# Fitting a minibinder to ribonuclease VapC

This site on ribonuclease VapC, from Actinomycetota, poses a mixed chemical problem. Its helices present nonpolar alanines and leucines alongside charged side chains and polar backbone groups. A binder has to cover the greasy surface while making up for the water it strips from the polar atoms.

Target sequence: MLVVDASVLAVALADDGSDGDAARTRLRGETLAAPELVDLEVASVLRRQNRVGLLDNRRAELAMTDLRALPMNRAGHLALLPRCWELRDNLTTYDAAYVALAEALDTTLLTGDKRLAHATGPTCTIELLRKPRG

Starting minibinder, 89 residues: GVELSEENLQLVDRFLQQAIQTKEFKAAVAADTGRAAGKFLAHLEFAATKELRKDPEYGGDPELLKAVVNQLIADAGDEIKARAEALKQ

Modelled complex:
């Protein structure tokens, strides 16, 4: 099982290049989990990429379709709030939700965000999604 | 918002009464931390959701399913807090 954030999912769903291949390879065979908010965060990333010309309309629509079909355990936020509150001095509430879920499931949080990967306060393993060389 | 019927609330209470009998619930109460509460509540949410998806009434009505599970998690969280506070007195 692997908790994933929006940075990882957006790359896995929308990047046809080597970064996307690396993300999809890392996720292969894993049971995925995330806070429900991840869907809106991924949609927001895809929207921005589309608006700035990095992601054409057809690819954006395909990524949104794939997000909706993604077999993932989506956790409600109420269960996560007690731990999010404890982490409030170290993390944004949004980042804390992913950490709280990974801690609750005794599993790894996979992220593309270097600051989250090195944050103090979390008790779970936080893995930075590695970009391929070359 | 979905309004919960008396029957839905009785179902929530049945799930809650089962949950509070577990050693995992008692461990969450004893620890009295957000991390321990989150651990118990996240597992309770997934288990209840999985079970209710099999019930034709709830499996065919995602909004009702979510409302029942949300009520269960809210009630279970309140129960952890209340019992943890009682232990300190």
């Amino acid at each position: 099982m692997l908790v994933v954030d929006a940075s990882v999912l957006a790359v896995a769903l929308a990047d046809d290049g080597s970064d996307g291949d690396a993300a999809r390879t890392r996720l292969r065979g894993e049971t995925l989990a995330a806070p429900e908010l991840v869907d809106l965060e991924v949609a927001s990333v895809l929207r921005r990429q589309n608006r700035v010309g990095l992601l054409d309309n057809r690819r954006a629509e395909l990524a949104m379709t794939d997000l909706r079909a993604l077999p993932m355990n989506r956790a409600g936020h109420l269960a996560l709030l007690p731990r999010c509150w404890e982490l409030r001095d170290n993390l944004t509430t949004y980042d804390a939700a992913y950490v709280a879920l990974a801690e609750a499931l005794d599993t790894t949080l996979l992220t593309g965000d270097k600051r989250l990967a090195h944050a103090t306060g979390p008790t779970c393993t936080i893995e930075l999604l590695r970009k391929p060389r070359g | 918002g979905v309004e919960l019927s008396e029957e839905n609330l009785q179902l929530v209470d049945r799930f809650l009464q089962q949950a509070i009998q577990t050693k995992e619930f008692k461990a969450a109460v004893a620890a009295d931390t957000g991390r321990a509460a989150g651990k118990f509540l996240a597992h309770l949410e997934f288990a209840a959701t999985k079970e209710l998806r099999k019930d034709p009434e709830y499996g065919g009505d995602p909004e009702l399913l979510k409302a029942v599970v949300n009520q269960l998690i809210a009630d279970a969280g309140d129960e952890i807090k209340a019992r943890a506070e009682a232990l300190k007195q």

All structures and binding effects described here are computed predictions, not laboratory measurements. The binder meets VapC mainly through its third helix, with support from its fifth. Each mutant is built on, and compared with, the best design so far, called the baseline.

## L41F

The binder is changed by L41F, and what follows for predicted binding is a large impairment. Leu41, in the third helix, rests against the target's Ala79, whereas the phenylalanine mutant cannot be placed reliably. The rigid ring may not fit there, and leucine stays.

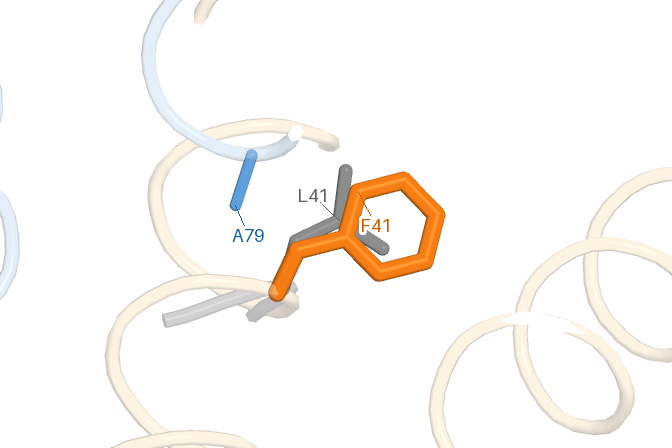
L41F beside target Ala79, with the old side chain gray, the new one orange and the target's residues blue. These views use one predicted model apiece and draw its polar contacts as dashes; some don't hold up in repeat predictions, and the text doesn't count them.

## G38T

For G38T, the computed binding outlook is strongly positive. Gly38, in the same helix, only grazes the target's Ala79 and Ala104. Threonine hydrogen-bonds to the target backbone at Ala79 and Arg83 and nestles against Ala79, Leu80, Arg83 and Ala100. Its hydroxyl and methyl groups seem to fill a space that is both polar and greasy. This mutant becomes the baseline.

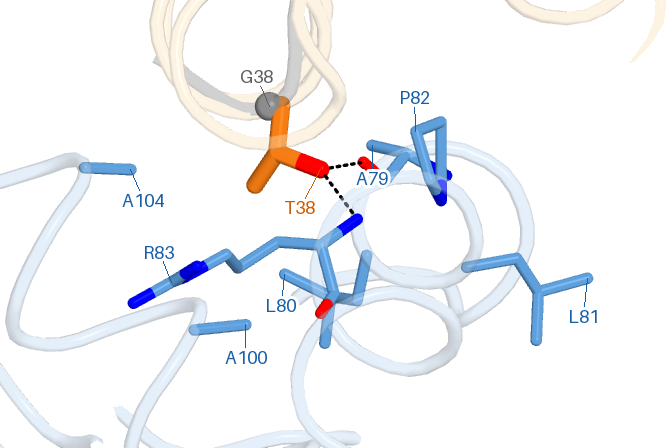
G38T among target Ala79, Leu80, Arg83 and Ala100.

## K39R

One would expect the K39R mutant to bind about as tightly as the baseline. Either side chain lies against the target's Ala104 and forms a salt bridge with Asp106, so the two positive groups appear interchangeable. Lysine is retained.

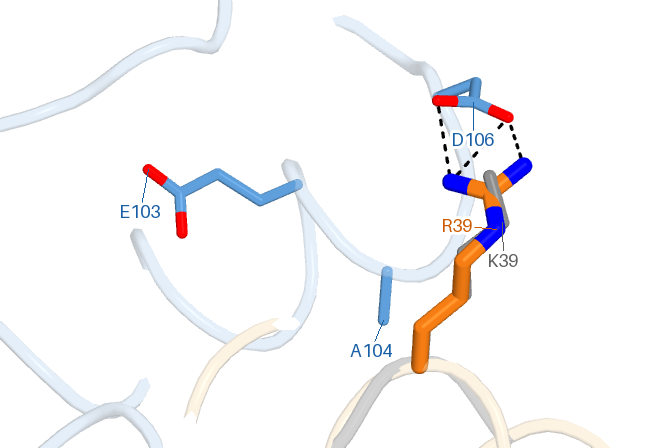
K39R with target Glu103, Ala104 and Asp106.

## G34A

Looking at G34A, the predicted binding verdict is strongly unfavorable. Gly34 opens the third helix, its backbone hydrogen-bonded to the target's Glu86. Alanine touches target Pro82 and Glu86 but loses that bond. The binder's Arg35 also loses its backbone bond to Glu86, and Thr38 sheds some packing. The added methyl probably pushes the helix end away, and glycine stays.

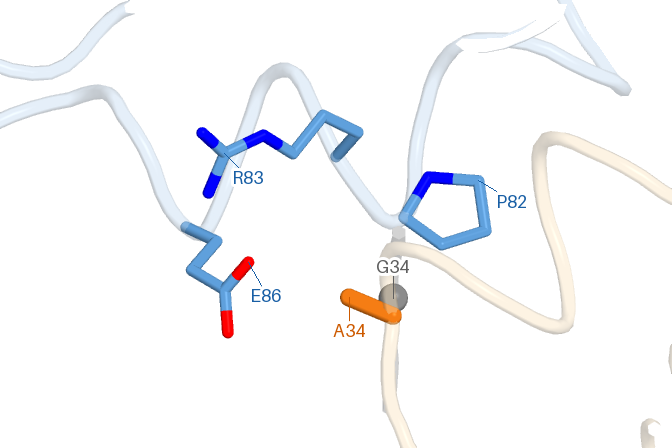
G34A near target Pro82, Arg83 and Glu86.

## A37Y

The swap A37Y has essentially no net effect on modelled binding. Alanine and tyrosine both contact the target's Pro82 from the third helix, and the larger ring finds no new partner. The baseline keeps alanine.

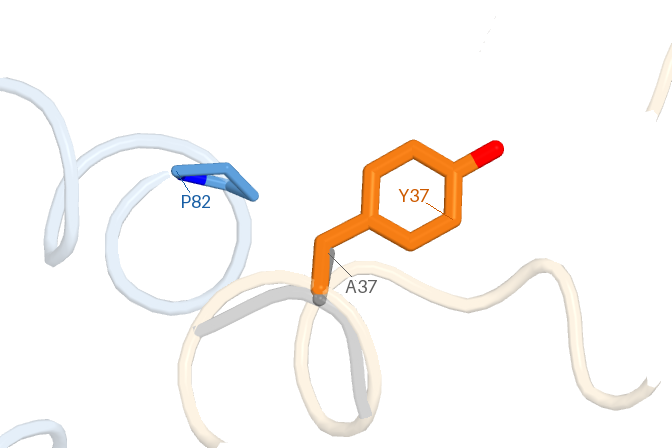
A37Y beside target Pro82.

## K39R, A42M and E45R

With K39R, A42M and E45R together, the predicted binding outlook is strongly negative. In the baseline, Lys39 pairs with target Asp106, Ala42 skims target Ala79, Leu101 and Ala104, and Glu45 bonds to the target backbone at Gly76. The mutant has no dependable placement and is dropped. Since K39R alone is neutral, suspicion falls on the long methionine, the charge reversal at 45, or both.

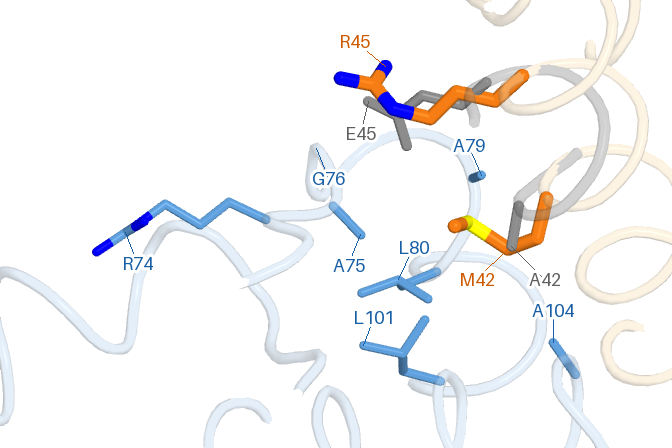
A42M and E45R with target Ala75, Gly76, Ala79, Leu101 and Ala104.

## H43N

The H43N mutant would be expected to hold the target about as tightly as the baseline. Asparagine preserves histidine's hydrogen bond to the backbone of target Ala104, suggesting that an amide can stand in for the ring. Histidine remains.

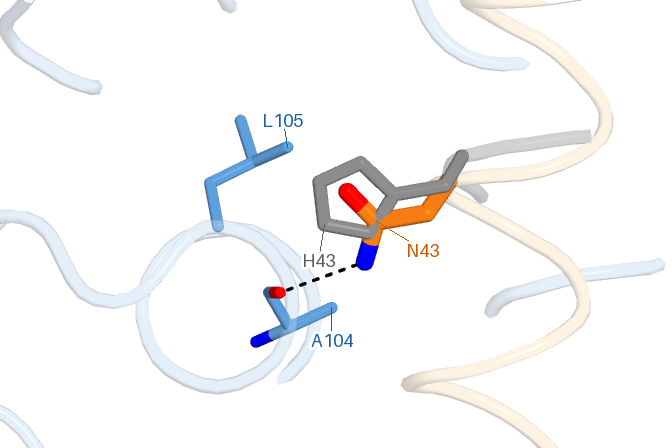
H43N near target Ala104 and Leu105.

## T38L and F46S

On T38L with F46S, the computed verdict is strongly unfavorable, and no trustworthy complex emerges. Leucine lacks the hydroxyl that Thr38 offers the target backbone. Serine lacks the ring that Phe46 lays across target Asn73, Ala75, Leu101 and Leu105. Either loss could be responsible, and neither swap is kept.

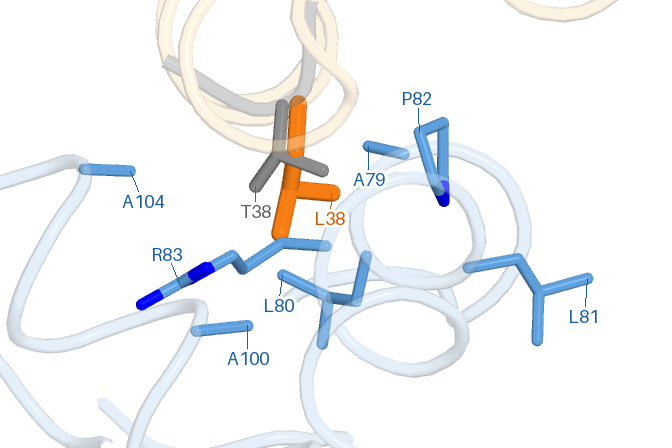
T38L laid onto the earlier design's pose, near target Ala79, Leu80, Arg83 and Ala100.

## K39A

Changing the binder by K39A brings a large impairment in predicted binding. Alanine has neither the reach nor the charge for lysine's salt bridge with target Asp106, and the mutant's position becomes uncertain. Given that arginine is tolerated, a long, positive side chain appears important. Lys39 stays.

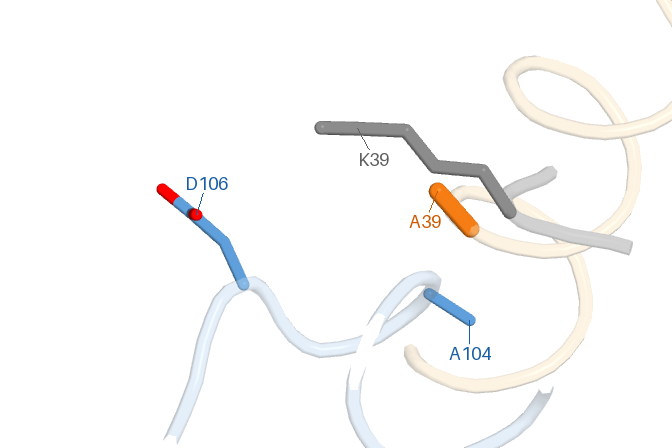
K39A with target Ala104 and Asp106.

## T38W, E45N and F46Y

The modelled outlook for T38W, E45N and F46Y is strongly negative. The binder sits differently, and these positions lose their former partners. Trp38 now meets target Ala12, Leu13, Arg24, Leu27 and Leu70, Asn45 meets target Gly29 and Glu30, and Tyr46 meets target Pro71. Tryptophan may be too big for threonine's niche, though the swaps cannot be separated. The baseline stands.

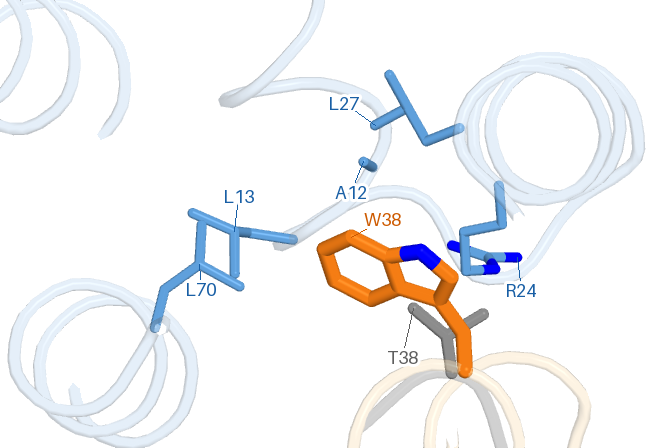
T38W among target Ala12, Leu13, Arg24, Leu27 and Leu70, with the old binder laid onto the new pose.

## R35K and E45Y

One would expect the mutant carrying R35K and E45Y to bind more tightly than the baseline. Lys35, early in the third helix, keeps arginine's contacts with target Arg83, Glu86 and Thr123 and also reaches Glu103. Tyr45 still touches target Ala75 and bonds to the Gly76 backbone, and now lies against Gly76 too. Either addition could explain the gain, and both swaps enter the baseline.

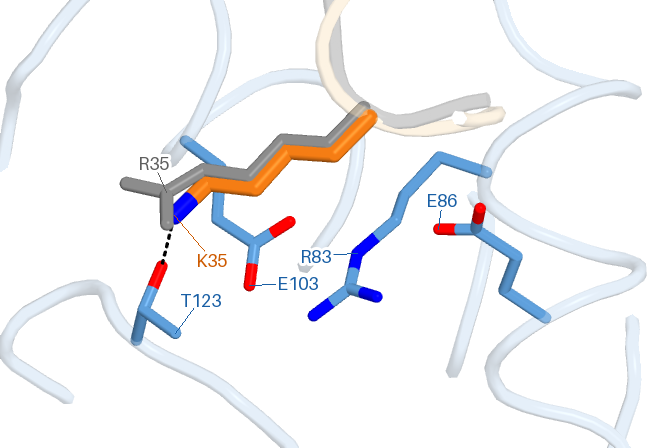
R35K with target Arg83, Glu86, Glu103 and Thr123.

## F15I, A27K and G34A

Looking at F15I, A27K and G34A, the predicted verdict is unfavorable. Binder positions 15 and 27, in the first and second helices, make no lasting target contact before or after. Ala34 again gives up the bond to target Glu86, as does neighboring Lys35, while Ala37 leaves target Pro82 and Thr38 loses its bond to target Ala79. G34A is the likely cause, given its effect alone. None is kept.

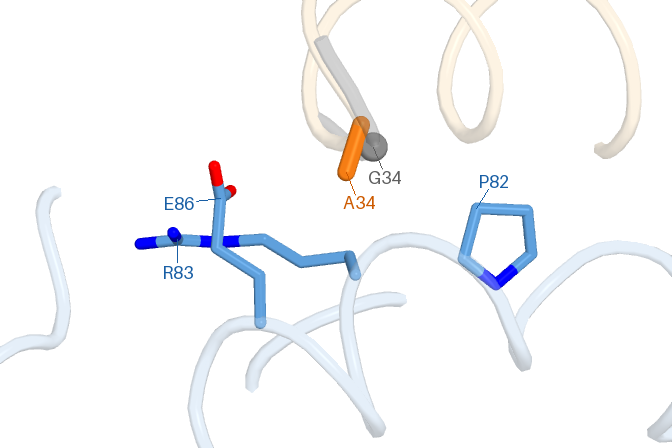
G34A beside target Pro82, Arg83 and Glu86.

## H43L and Y45H

The binder is changed by H43L and Y45H, and computed binding suffers greatly, with no convincing bound arrangement. Leucine's side chain cannot reproduce the His43 bond to target Ala104, and histidine at 45 may fall short of target Gly76, which tyrosine reaches. Either could matter, and both are discarded.

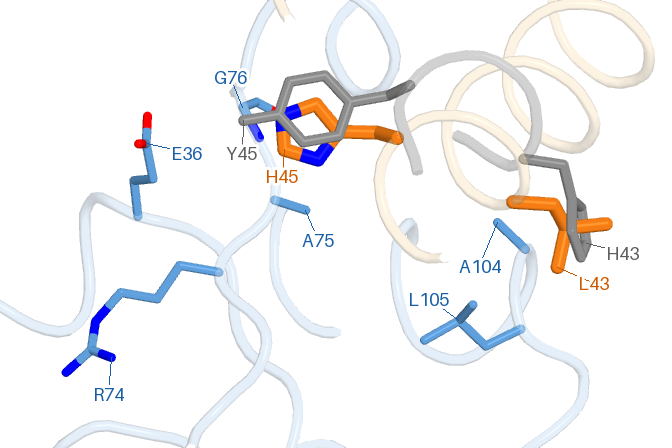
H43L and Y45H with target Ala75, Gly76, Ala104 and Leu105.

## T33S, G34A and Y45E

For T33S, G34A and Y45E, the predicted outlook is strongly negative. Ser33, in the loop before the third helix, loses threonine's faint contact with target Glu86. Glu45 keeps the bond to target Gly76 but packs less than tyrosine. Binder residues 34 and 35 again lose their backbone bonds to Glu86, which points to G34A without clearing the other swaps. The baseline is unchanged.

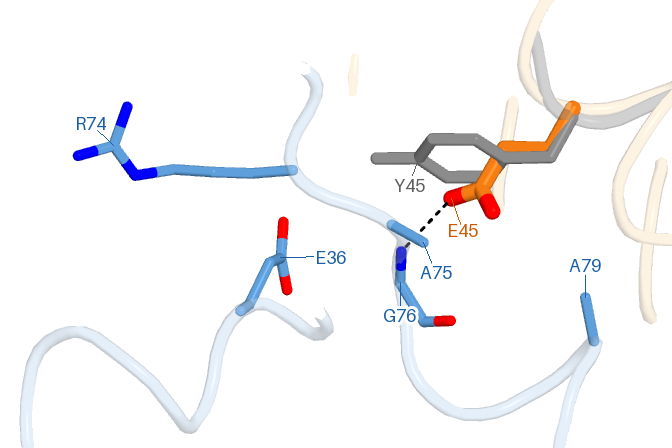
Y45E near target Arg74, Ala75 and Gly76.

## L41Y

The L41Y mutant would be expected to bind far more weakly than the baseline. Tyrosine keeps leucine's contact with target Ala79 and adds Pro82, while the binder's Asn70 reaches target Leu78. However, binder Thr38 loses bonds to the target backbone at Ala79 and Leu80, and binder Ile73 parts from Ala79. As with phenylalanine, the ring may wedge the surfaces apart. Leucine stays.

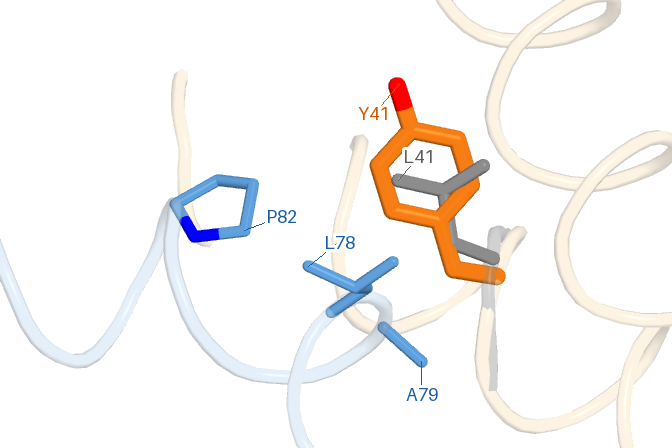
L41Y with target Leu78, Ala79 and Pro82.

## A42V, Y45E and A74L

Looking at A42V, Y45E and A74L, the computed binding verdict is favorable. Where Ala42 only brushes the target, valine settles against its Leu101, Ala104 and Leu105. In the fifth helix, Leu74 turns alanine's marginal contact with target Leu78 into real packing, joined by the binder's Asn70. Glu45 gives up tyrosine's packing but still bonds to target Gly76. Thr38 loses its bond to target Leu80, and Phe46 its contact with target Leu101. Better nonpolar coverage plausibly outweighs these losses, though no single swap can be credited. All three are kept.

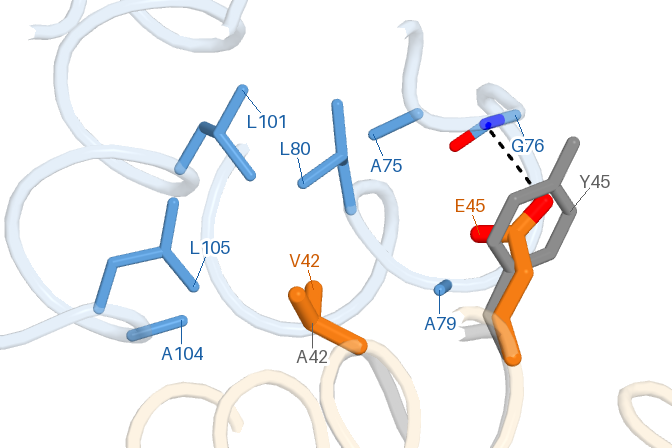
Y45E and A42V with target Ala75, Gly76, Leu101, Ala104 and Leu105.

## The resulting design

The best design overall carries R35K, G38T, A42V and A74L, with position 45 back at glutamate. It is predicted to bind far better than the start, through a confidently modelled interface.

Final sequence: GVELSEENLQLVDRFLQQAIQTKEFKAAVAADTGKAATKFLVHLEFAATKELRKDPEYGGDPELLKAVVNQLILDAGDEIKARAEALKQ

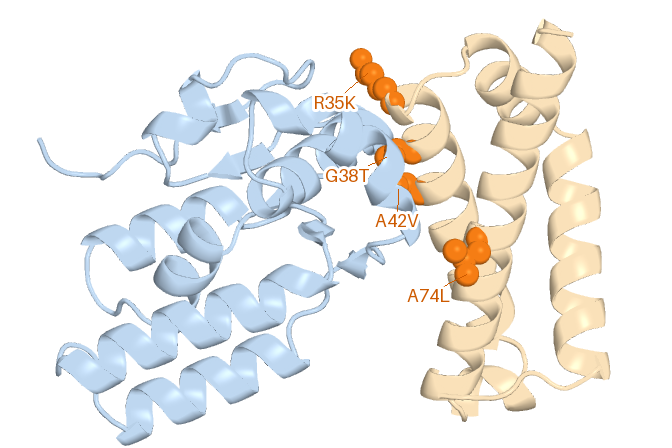
The whole final complex, with the target pale blue, the binder pale orange and side chains that differ from the start as orange spheres.

## What VapC wants from a binder

The predictions favor a closely seated third helix. Gly34 lets its backbone reach target Glu86, and Thr38 supplies both hydrogen bonds and compact packing. Position 39 needs lysine or arginine facing target Asp106, while histidine or asparagine at 43 can bond to the target backbone.

Around these anchors, Leu41, Val42, Phe46, Ile73 and Leu74 on the binder cover the target's alanines and leucines. The preferences at 42, 46 and 74, like that for Lys35, rest on combined swaps, and position 45 accepts glutamate or tyrosine in the favored designs.

The predictions argue against alanine at 34 or 39, aromatic rings at 41 and, less certainly, bulky residues at 38. Added size appears to pay only where it fills a gap while leaving the main polar anchors in place.